# Fitting a Helical Minibinder to an Rrf2 Regulator

How does a small protein cover an oily surface that has charges along its rim? Burying hydrocarbon is generally favorable, but stripping water from an arginine or lysine is costly unless a partner takes the water's place. That is the problem posed by our target, a BadM/Rrf2 family transcriptional regulator from Desulfoluna.

Here is the target: MKLSTKSRYGARILVELARHHATGIPLQVSEIARRQDIPMKYLEQLIRLLRLAGIVRSVRGPKGGHVLNVPPEEISLGRVVRLFEGQDELVECISSPETCIKATSCRFRQAWKEATDALYANLDQVKISDLMDPHSPTQK

Here is the starting minibinder, 87 residues long: GEEEDEEEEEEIKEMLEPLEQWVEFVFDVFDESQEDAAIKFLEVIIKVLEKIMKAVPGNPKAQKLVREFLEKIEKMMEEAKEEAEES

Predicted structure:
Amino acid sequence: MKLSTKSRYGARILVELARHHATGIPLQVSEIARRQDIPMKYLEQLIRLLRLAGIVRSVRGPKGGHVLNVPPEEISLGRVVRLFEGQDELVECISSPETCIKATSCRFRQAWKEATDALYANLDQVKISDLMDPHSPTQK
Amino acid sequence: GEEEDEEEEEEIKEMLEPLEQWVEFVFDVFDESQEDAAIKFLEVIIKVLEKIMKAVPGNPKAQKLVREFLEKIEKMMEEAKEEAEES
């Protein structure tokens, strides 16, 4: 049930790109970093992962930047979290029970599994398009 | 004893940390127009906290840690509802 900051920032990057998707105007890394308060080096790492997954593409040149490569209504939060965390299980002891041989950890195992399943069920129902501000200042 | 209570308290802190990351995710990613989705997500977290509370009946310090976290979530939910109603 643990998340890294990759999933939080990854989702925020995608929402920012989605707000500009209809305009077709690429966003530069510096602009996204400023708007979302994400360290530039970290943002570049996350953008690379999104590009490798086919979710983002880059446009070269002085007016270049990044755009969504997939409609925002087709990007679920569950897809984003799985991309950055690499597994459906959110706590290591669920996937590797031998690491959770503490007495108290074992008695919570069922609750962690139920929570993990329910959290991902919720994430799969939420799309990036559901998180957009319809009155973006960059829209006409 | 005291030593067993401290080990249980530490284990509870280790379990609360992932839950806190999920709460932060909800409030970073969902805006006020997504109140219903955010509430459903937080209800899953609250259910886990209630089960943890029941698993430590003889440890008042562990119970206090869980209760304080529940109160934090409830306060954040009330603040989010107030912002949504104002918009």

Every structure and every verdict on binding here comes from prediction, not measurement. A script chooses the mutations, and each variant is built on, and compared with, the best design so far, which we call the current lead.

## The loop and the central aromatic residues

We begin with Q21S, F30Y and Q34H together. In the binder's first helix, Gln21 rests against target Leu3. In the loop that follows, Phe30 lies on target Leu77, Val126 and Leu131, while binder Gln34 touches target Asp130 and Leu131 and hydrogen-bonds to the Asp130 backbone. Relative to the start, predicted binding improves, and this variant becomes the current lead.

Ser21 adds a hydrogen bond to the backbone of target Leu3 and a contact with Lys2. Tyr30 keeps the same partners and His34 keeps the backbone bond, while a salt bridge from binder Glu24 to target Arg8 disappears. The new hydrogen bond may help, but we cannot divide the credit among the mutations.

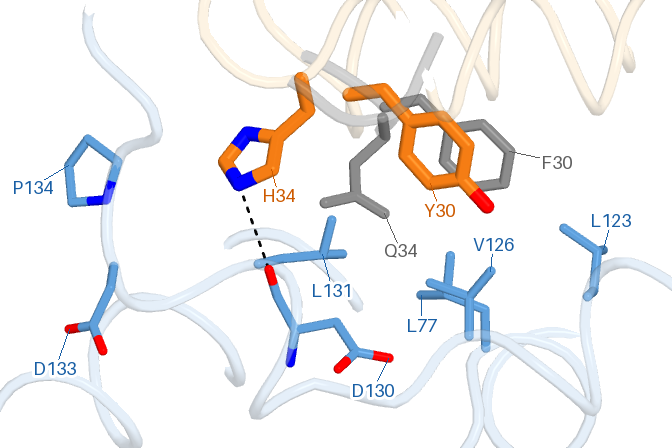
F30Y and Q34H near target Leu77, Val126, Asp130 and Leu131, with old side chains gray, new ones orange and target residues blue. In every panel, a dashed line is a polar contact in that particular model; the discussion ignores those that don't recur across predictions.

Next, Y30M replaces the loop ring that lies on target Leu77, Val126 and Leu131 with a flexible thioether. The computed affinity is essentially unaltered, so the current lead stays. Met30 reaches only Val126, which suggests that full coverage of this patch is dispensable.

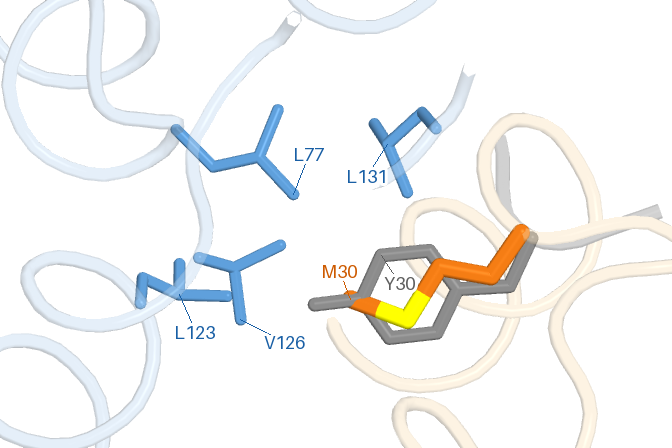
Y30M beside target Leu77, Val126 and Leu131.

W22S removes a first-helix indole that touches target Leu3, Leu119, Tyr120 and Leu123 and hydrogen-bonds to the Met1 backbone. This mutation should make binding weaker, and we keep Trp22. Serine retains only the Leu119 contact, and binder Phe41 loses target Leu123. Presumably so short a side chain cannot span the gap between the target's N-terminus and the helix carrying Leu119.

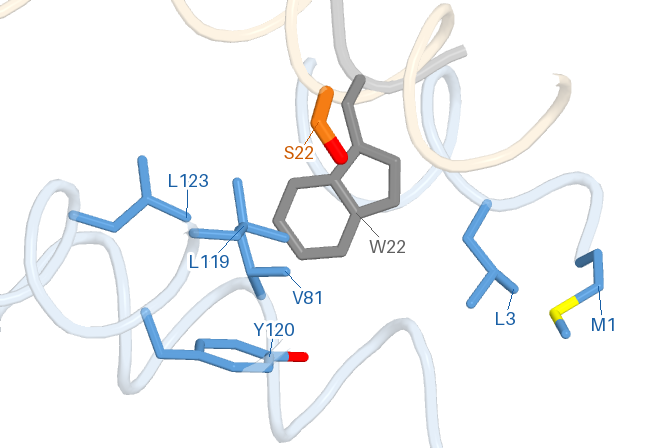
W22S among target Met1, Leu3, Leu119, Tyr120 and Leu123.

On the binder's second helix, F41W enlarges a ring that sits against target Leu119, Asn122 and Leu123. Modelled binding is impaired, and the mutation is dropped. Of those partners, tryptophan holds only Leu119. The likely trouble is shape, since extra surface is useful only if it can settle into the space available.

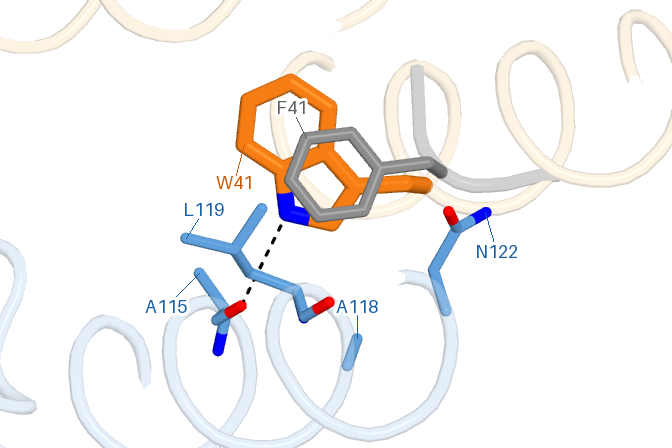
F41W near target Ala118, Leu119 and Asn122, with the old binder superimposed on the new pose.

Now take E17R, Y30K and F41M together. Binder Glu17, in the first helix, forms a salt bridge with target Lys2, while the binder's Tyr30 and Phe41 cover the leucine-rich patches we have just met. Against the current lead, predicted binding deteriorates sharply, and none of the mutations is kept.

Neither Arg17 nor Lys30 finds a lasting partner, and Met41 touches only target Leu123. Reversing a charge beside a lysine, putting a charge on an oily patch and removing a ring could each contribute.

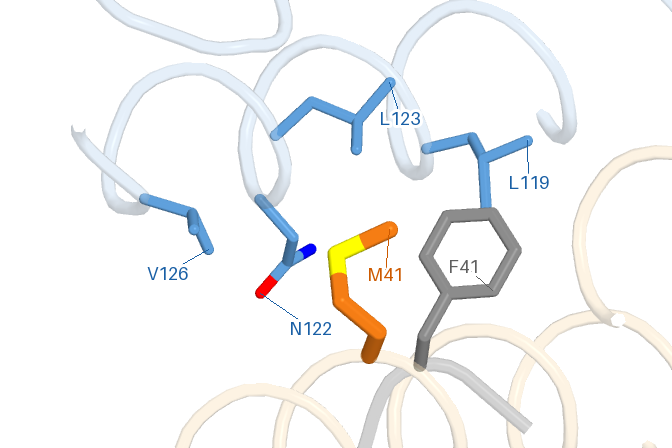
F41M beside target Leu119, Asn122 and Leu123.

## Along the first helix

The next variant combines E11F, V29I and Y30F. Binder Glu11 leans on target Ser105 and Phe108. At the other end of that helix, Val29 meets target Ala11 and Leu77, and binder Tyr30 occupies its loop patch. The expected affinity is about the same, so the current lead stands.

Phe11 touches target Phe108 and Arg109, Ile29 adds target Arg8 and Leu131, and Phe30 keeps the tyrosine's partners. Additional contacts need not mean a better design. These mutations may each be neutral, or their effects may cancel.

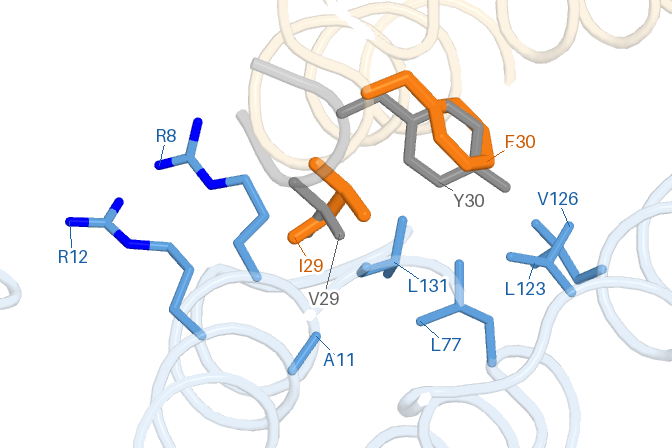
V29I and Y30F near target Arg8, Ala11, Leu77, Val126 and Leu131.

F25H alters a binder ring enclosed by target Leu3, Ser7, Arg8, Ala11, Leu77, Val81 and Leu123. Histidine here is predicted to make binding far weaker, and Phe25 stays. The binder can no longer be placed reliably on the target, so we have no new contacts to inspect. A reasonable inference is that this largely nonpolar pocket cannot repay the cost of burying a smaller, polar ring.

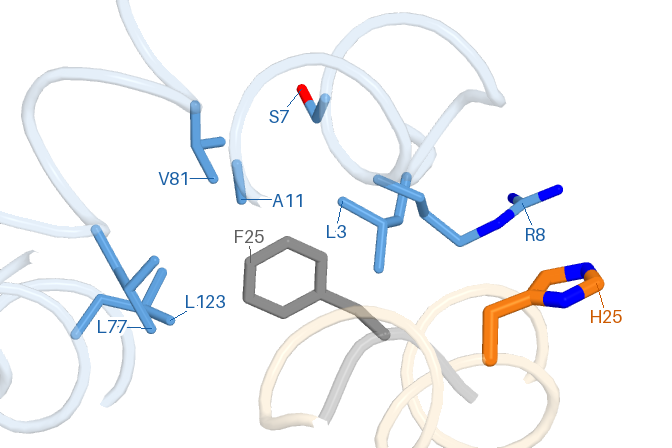
F25H with target Leu3, Ala11, Leu77, Val81 and Leu123.

With S21F, we replace the binder serine that touches target Lys2 and Leu3 and hydrogen-bonds to the Leu3 backbone. Binding is impaired in the model, so serine remains. Phenylalanine touches the same residues, but the hydrogen bond is gone, and binder Phe25 loses target Leu123. The position seems to suit a small polar group, and bulk may also disturb the neighboring ring.

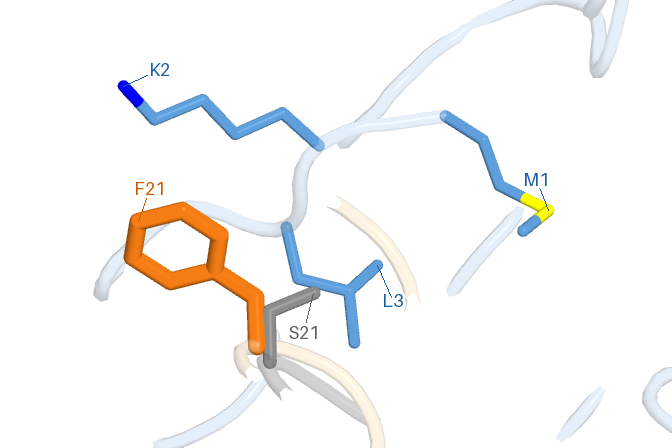
S21F beside target Met1, Lys2 and Leu3.

Now E11F comes alone, replacing the glutamate that rests on target Ser105 and Phe108. Computed binding improves on the current lead, and we carry this mutation forward. Phe11 lies against target Phe108, where a second aromatic ring is probably a better neighbor than a carboxylate. The result also suggests that V29I, Y30F or the pair offset this benefit in the earlier combination.

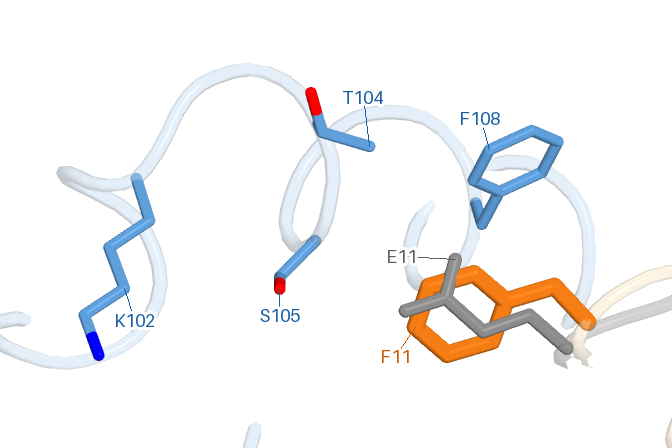
E11F near target Lys102, Ser105 and Phe108.

## The central leucines and the arginine rim

F41V puts a short, branched side chain where the binder's ring meets target Leu119, Asn122 and Leu123. Predicted affinity is severely compromised, and the variant is set aside. Val41 reaches only Asn122, and binder Ile45 loses target Leu119. New salt bridges appear elsewhere, and binder Val44 picks up Leu119, but these apparently cannot replace a ring across the leucines.

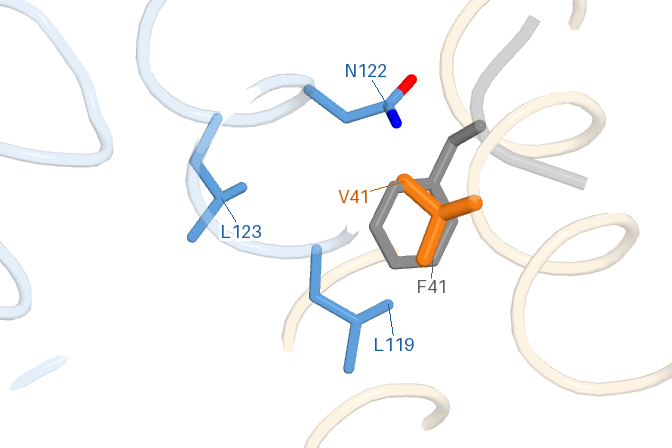
F41V with target Leu119, Asn122 and Leu123.

Consider F11K, V29D and A55V as a set. Binder Phe11 touches target Phe108, binder Val29 touches target Ala11 and Leu77, and Ala55, in the binder's second helix, makes a backbone hydrogen bond to target Arg107. Together they are expected to make binding much weaker, and the current lead is retained.

Lys11 still touches Phe108, and Val55 adds packing against Arg107 and Phe108. Asp29 trades its nonpolar contacts for salt bridges to target Arg8 and Arg12, while the binder loses its salt bridge to target Lys2 and its hydrogen bond to Met1. A carboxylate in valine's oily niche may be costly, but this variant does not isolate it.

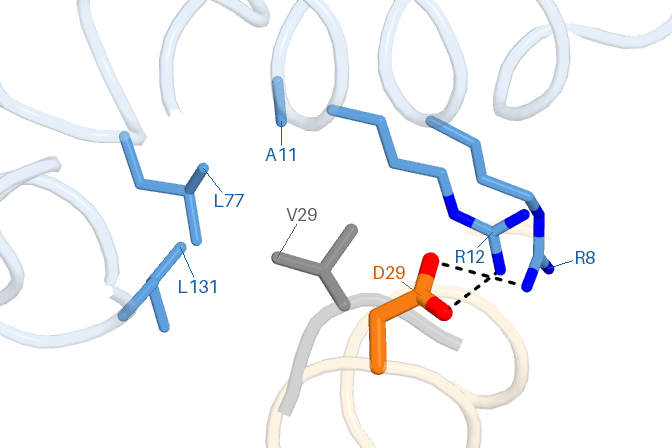
V29D among target Arg8, Ala11, Arg12 and Leu77.

L16A trims a first-helix leucine that has no persistent contact with the target. Modelled binding is impaired, so Leu16 stays. Alanine has no such contact either, and the interface contacts do not explain the loss. Perhaps the leucine supports the binder's own fold.

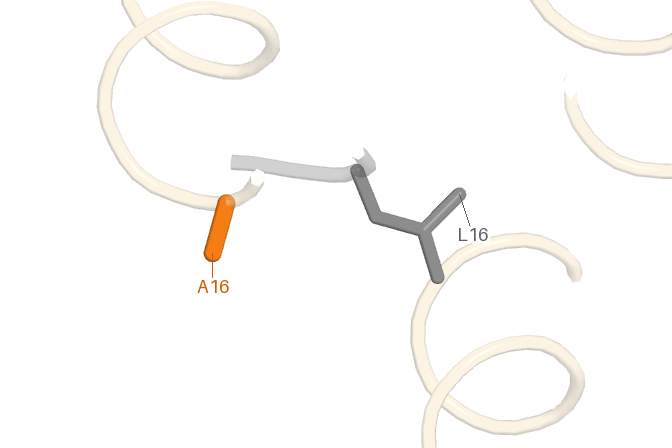
L16A on the binder, with no target residue near enough to be drawn.

D28Q neutralizes a first-helix aspartate that lies against target Arg8 and forms a salt bridge with Arg12. Compared with the current lead, computed binding deteriorates greatly, and we keep Asp28. Glutamine still touches Arg8 and hydrogen-bonds to Arg12, but it offers no opposite charge. That charge probably matters beside these arginines, although binder Ile45 also loses target Leu119. Salt bridges gained elsewhere do not rescue the variant.

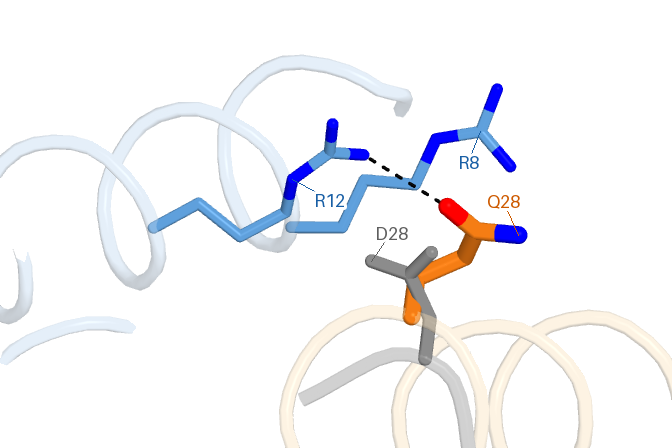
D28Q facing target Arg8 and Arg12.

## The second helix and the edges of the site

A55L lengthens the binder residue whose only link to the target is its backbone hydrogen bond to Arg107. Predicted affinity is improved, and this variant becomes the current lead. Leucine preserves that bond and nestles against target Arg107 and Phe108, while binder Ile12 also comes into contact with Phe108. The larger side chain likely helps enclose the target's ring, with the hydrocarbon stem of the arginine offering further surface.

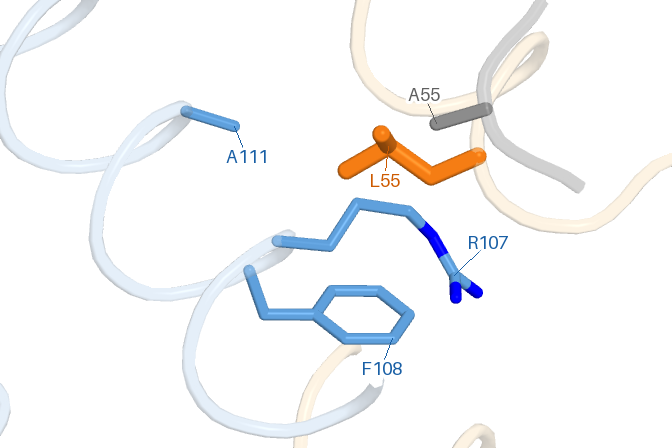
A55L beside target Arg107, Phe108 and Ala111.

F41L exchanges the binder ring on target Leu119, Asn122 and Leu123 for a sizeable aliphatic side chain. According to the prediction, this should make binding far weaker, and Phe41 stays. Like valine, leucine holds only Asn122, and binder Ile45 again loses target Leu119. Taken with the tryptophan result, this suggests that the site selects for phenylalanine's particular size and flat shape.

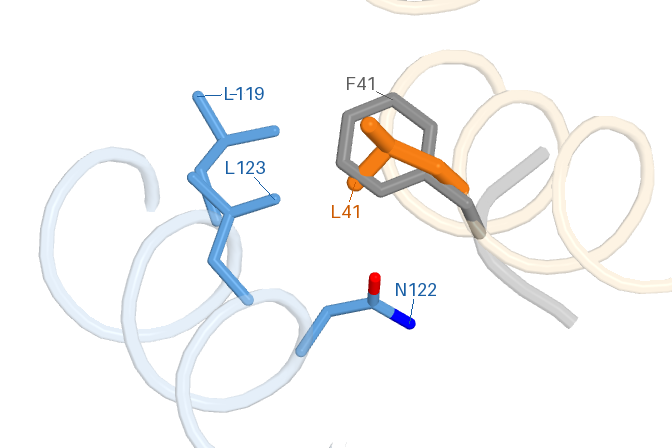
F41L near target Leu119, Asn122 and Leu123.

In the binder's loop, S33D changes a serine that only grazes target Asp133. Computed binding is more or less preserved, and the mutation is not adopted. Asp33 forms a hydrogen bond to target His135. At the edge of a site, such a bond may be worth little more than the bonds to water that it replaces.

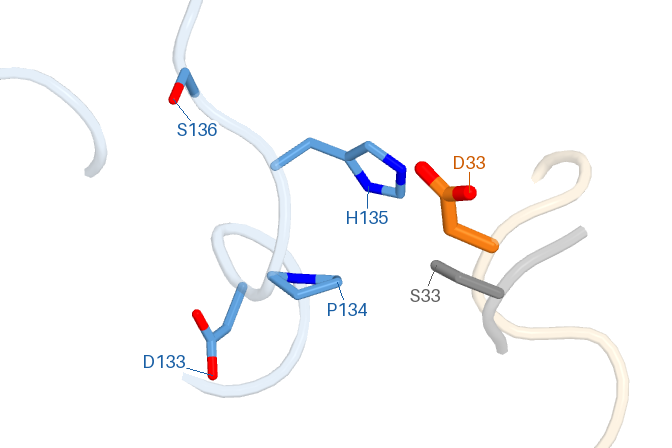
S33D alongside target Asp133, Pro134 and His135.

Another variant brings together F11N, D31I and L55E. Binder Phe11 touches target Ser105 and Phe108, binder Leu55 touches target Arg107 and Phe108, and Asp31 in the binder's loop has no regular partner. Predicted binding deteriorates steeply, and the current lead is unchanged.

Neither Asn11 nor Ile31 holds on to the target. Glu55 forms a salt bridge with Arg107 and still touches Phe108, but loses the backbone hydrogen bond. Thinning the nonpolar cover around Phe108 is a plausible cause, though we cannot rule out a cost from D31I.

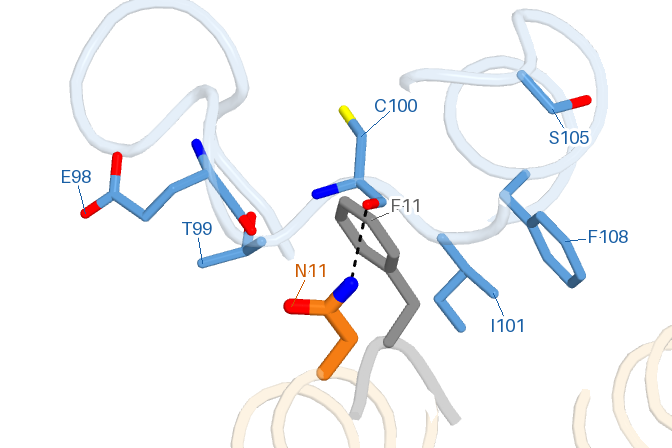
F11N near target Ile101, Ser105 and Phe108.

## The interface as a whole

The best design overall carries E11F, Q21S, F30Y, Q34H and A55L. It is predicted to bind far better than the start, and its interface is modelled with confidence.

Here is its sequence: GEEEDEEEEEFIKEMLEPLESWVEFVFDVYDESHEDAAIKFLEVIIKVLEKIMKLVPGNPKAQKLVREFLEKIEKMMEEAKEEAEES

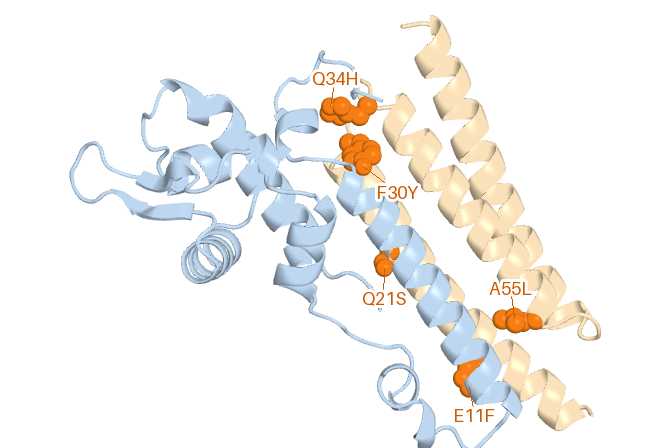
The whole final complex, with the target pale blue, the binder pale orange and the side chains that differ from the start as orange spheres.

So what does this target want? The predictions favor an aromatic center on the binder: Trp22 reaching from the target's N-terminus to Leu119 and Leu123, Phe25 in the pocket lined by target Leu3, Leu77 and Val81, and Phe41 across target Leu119 and Leu123. Around target Phe108, they favor substantial nonpolar side chains, with phenylalanine at binder position 11 and leucine at 55.

Among the binder's polar residues, they favor a small hydrogen-bonding serine at 21, against the target backbone, and a negative charge at 28, facing target Arg12. They also favor keeping binder Leu16, although it has no direct role in the interface. The binder's loop is more forgiving, tolerating methionine at 30 and aspartate at 33.

The predictions argue against shrinking the central rings or making them polar, and against adding bulk at binder positions 21 or 41. More tentatively, since the evidence comes from combined mutations, they disfavor charges at binder positions 29, 30 and 55, even where a new salt bridge is on offer.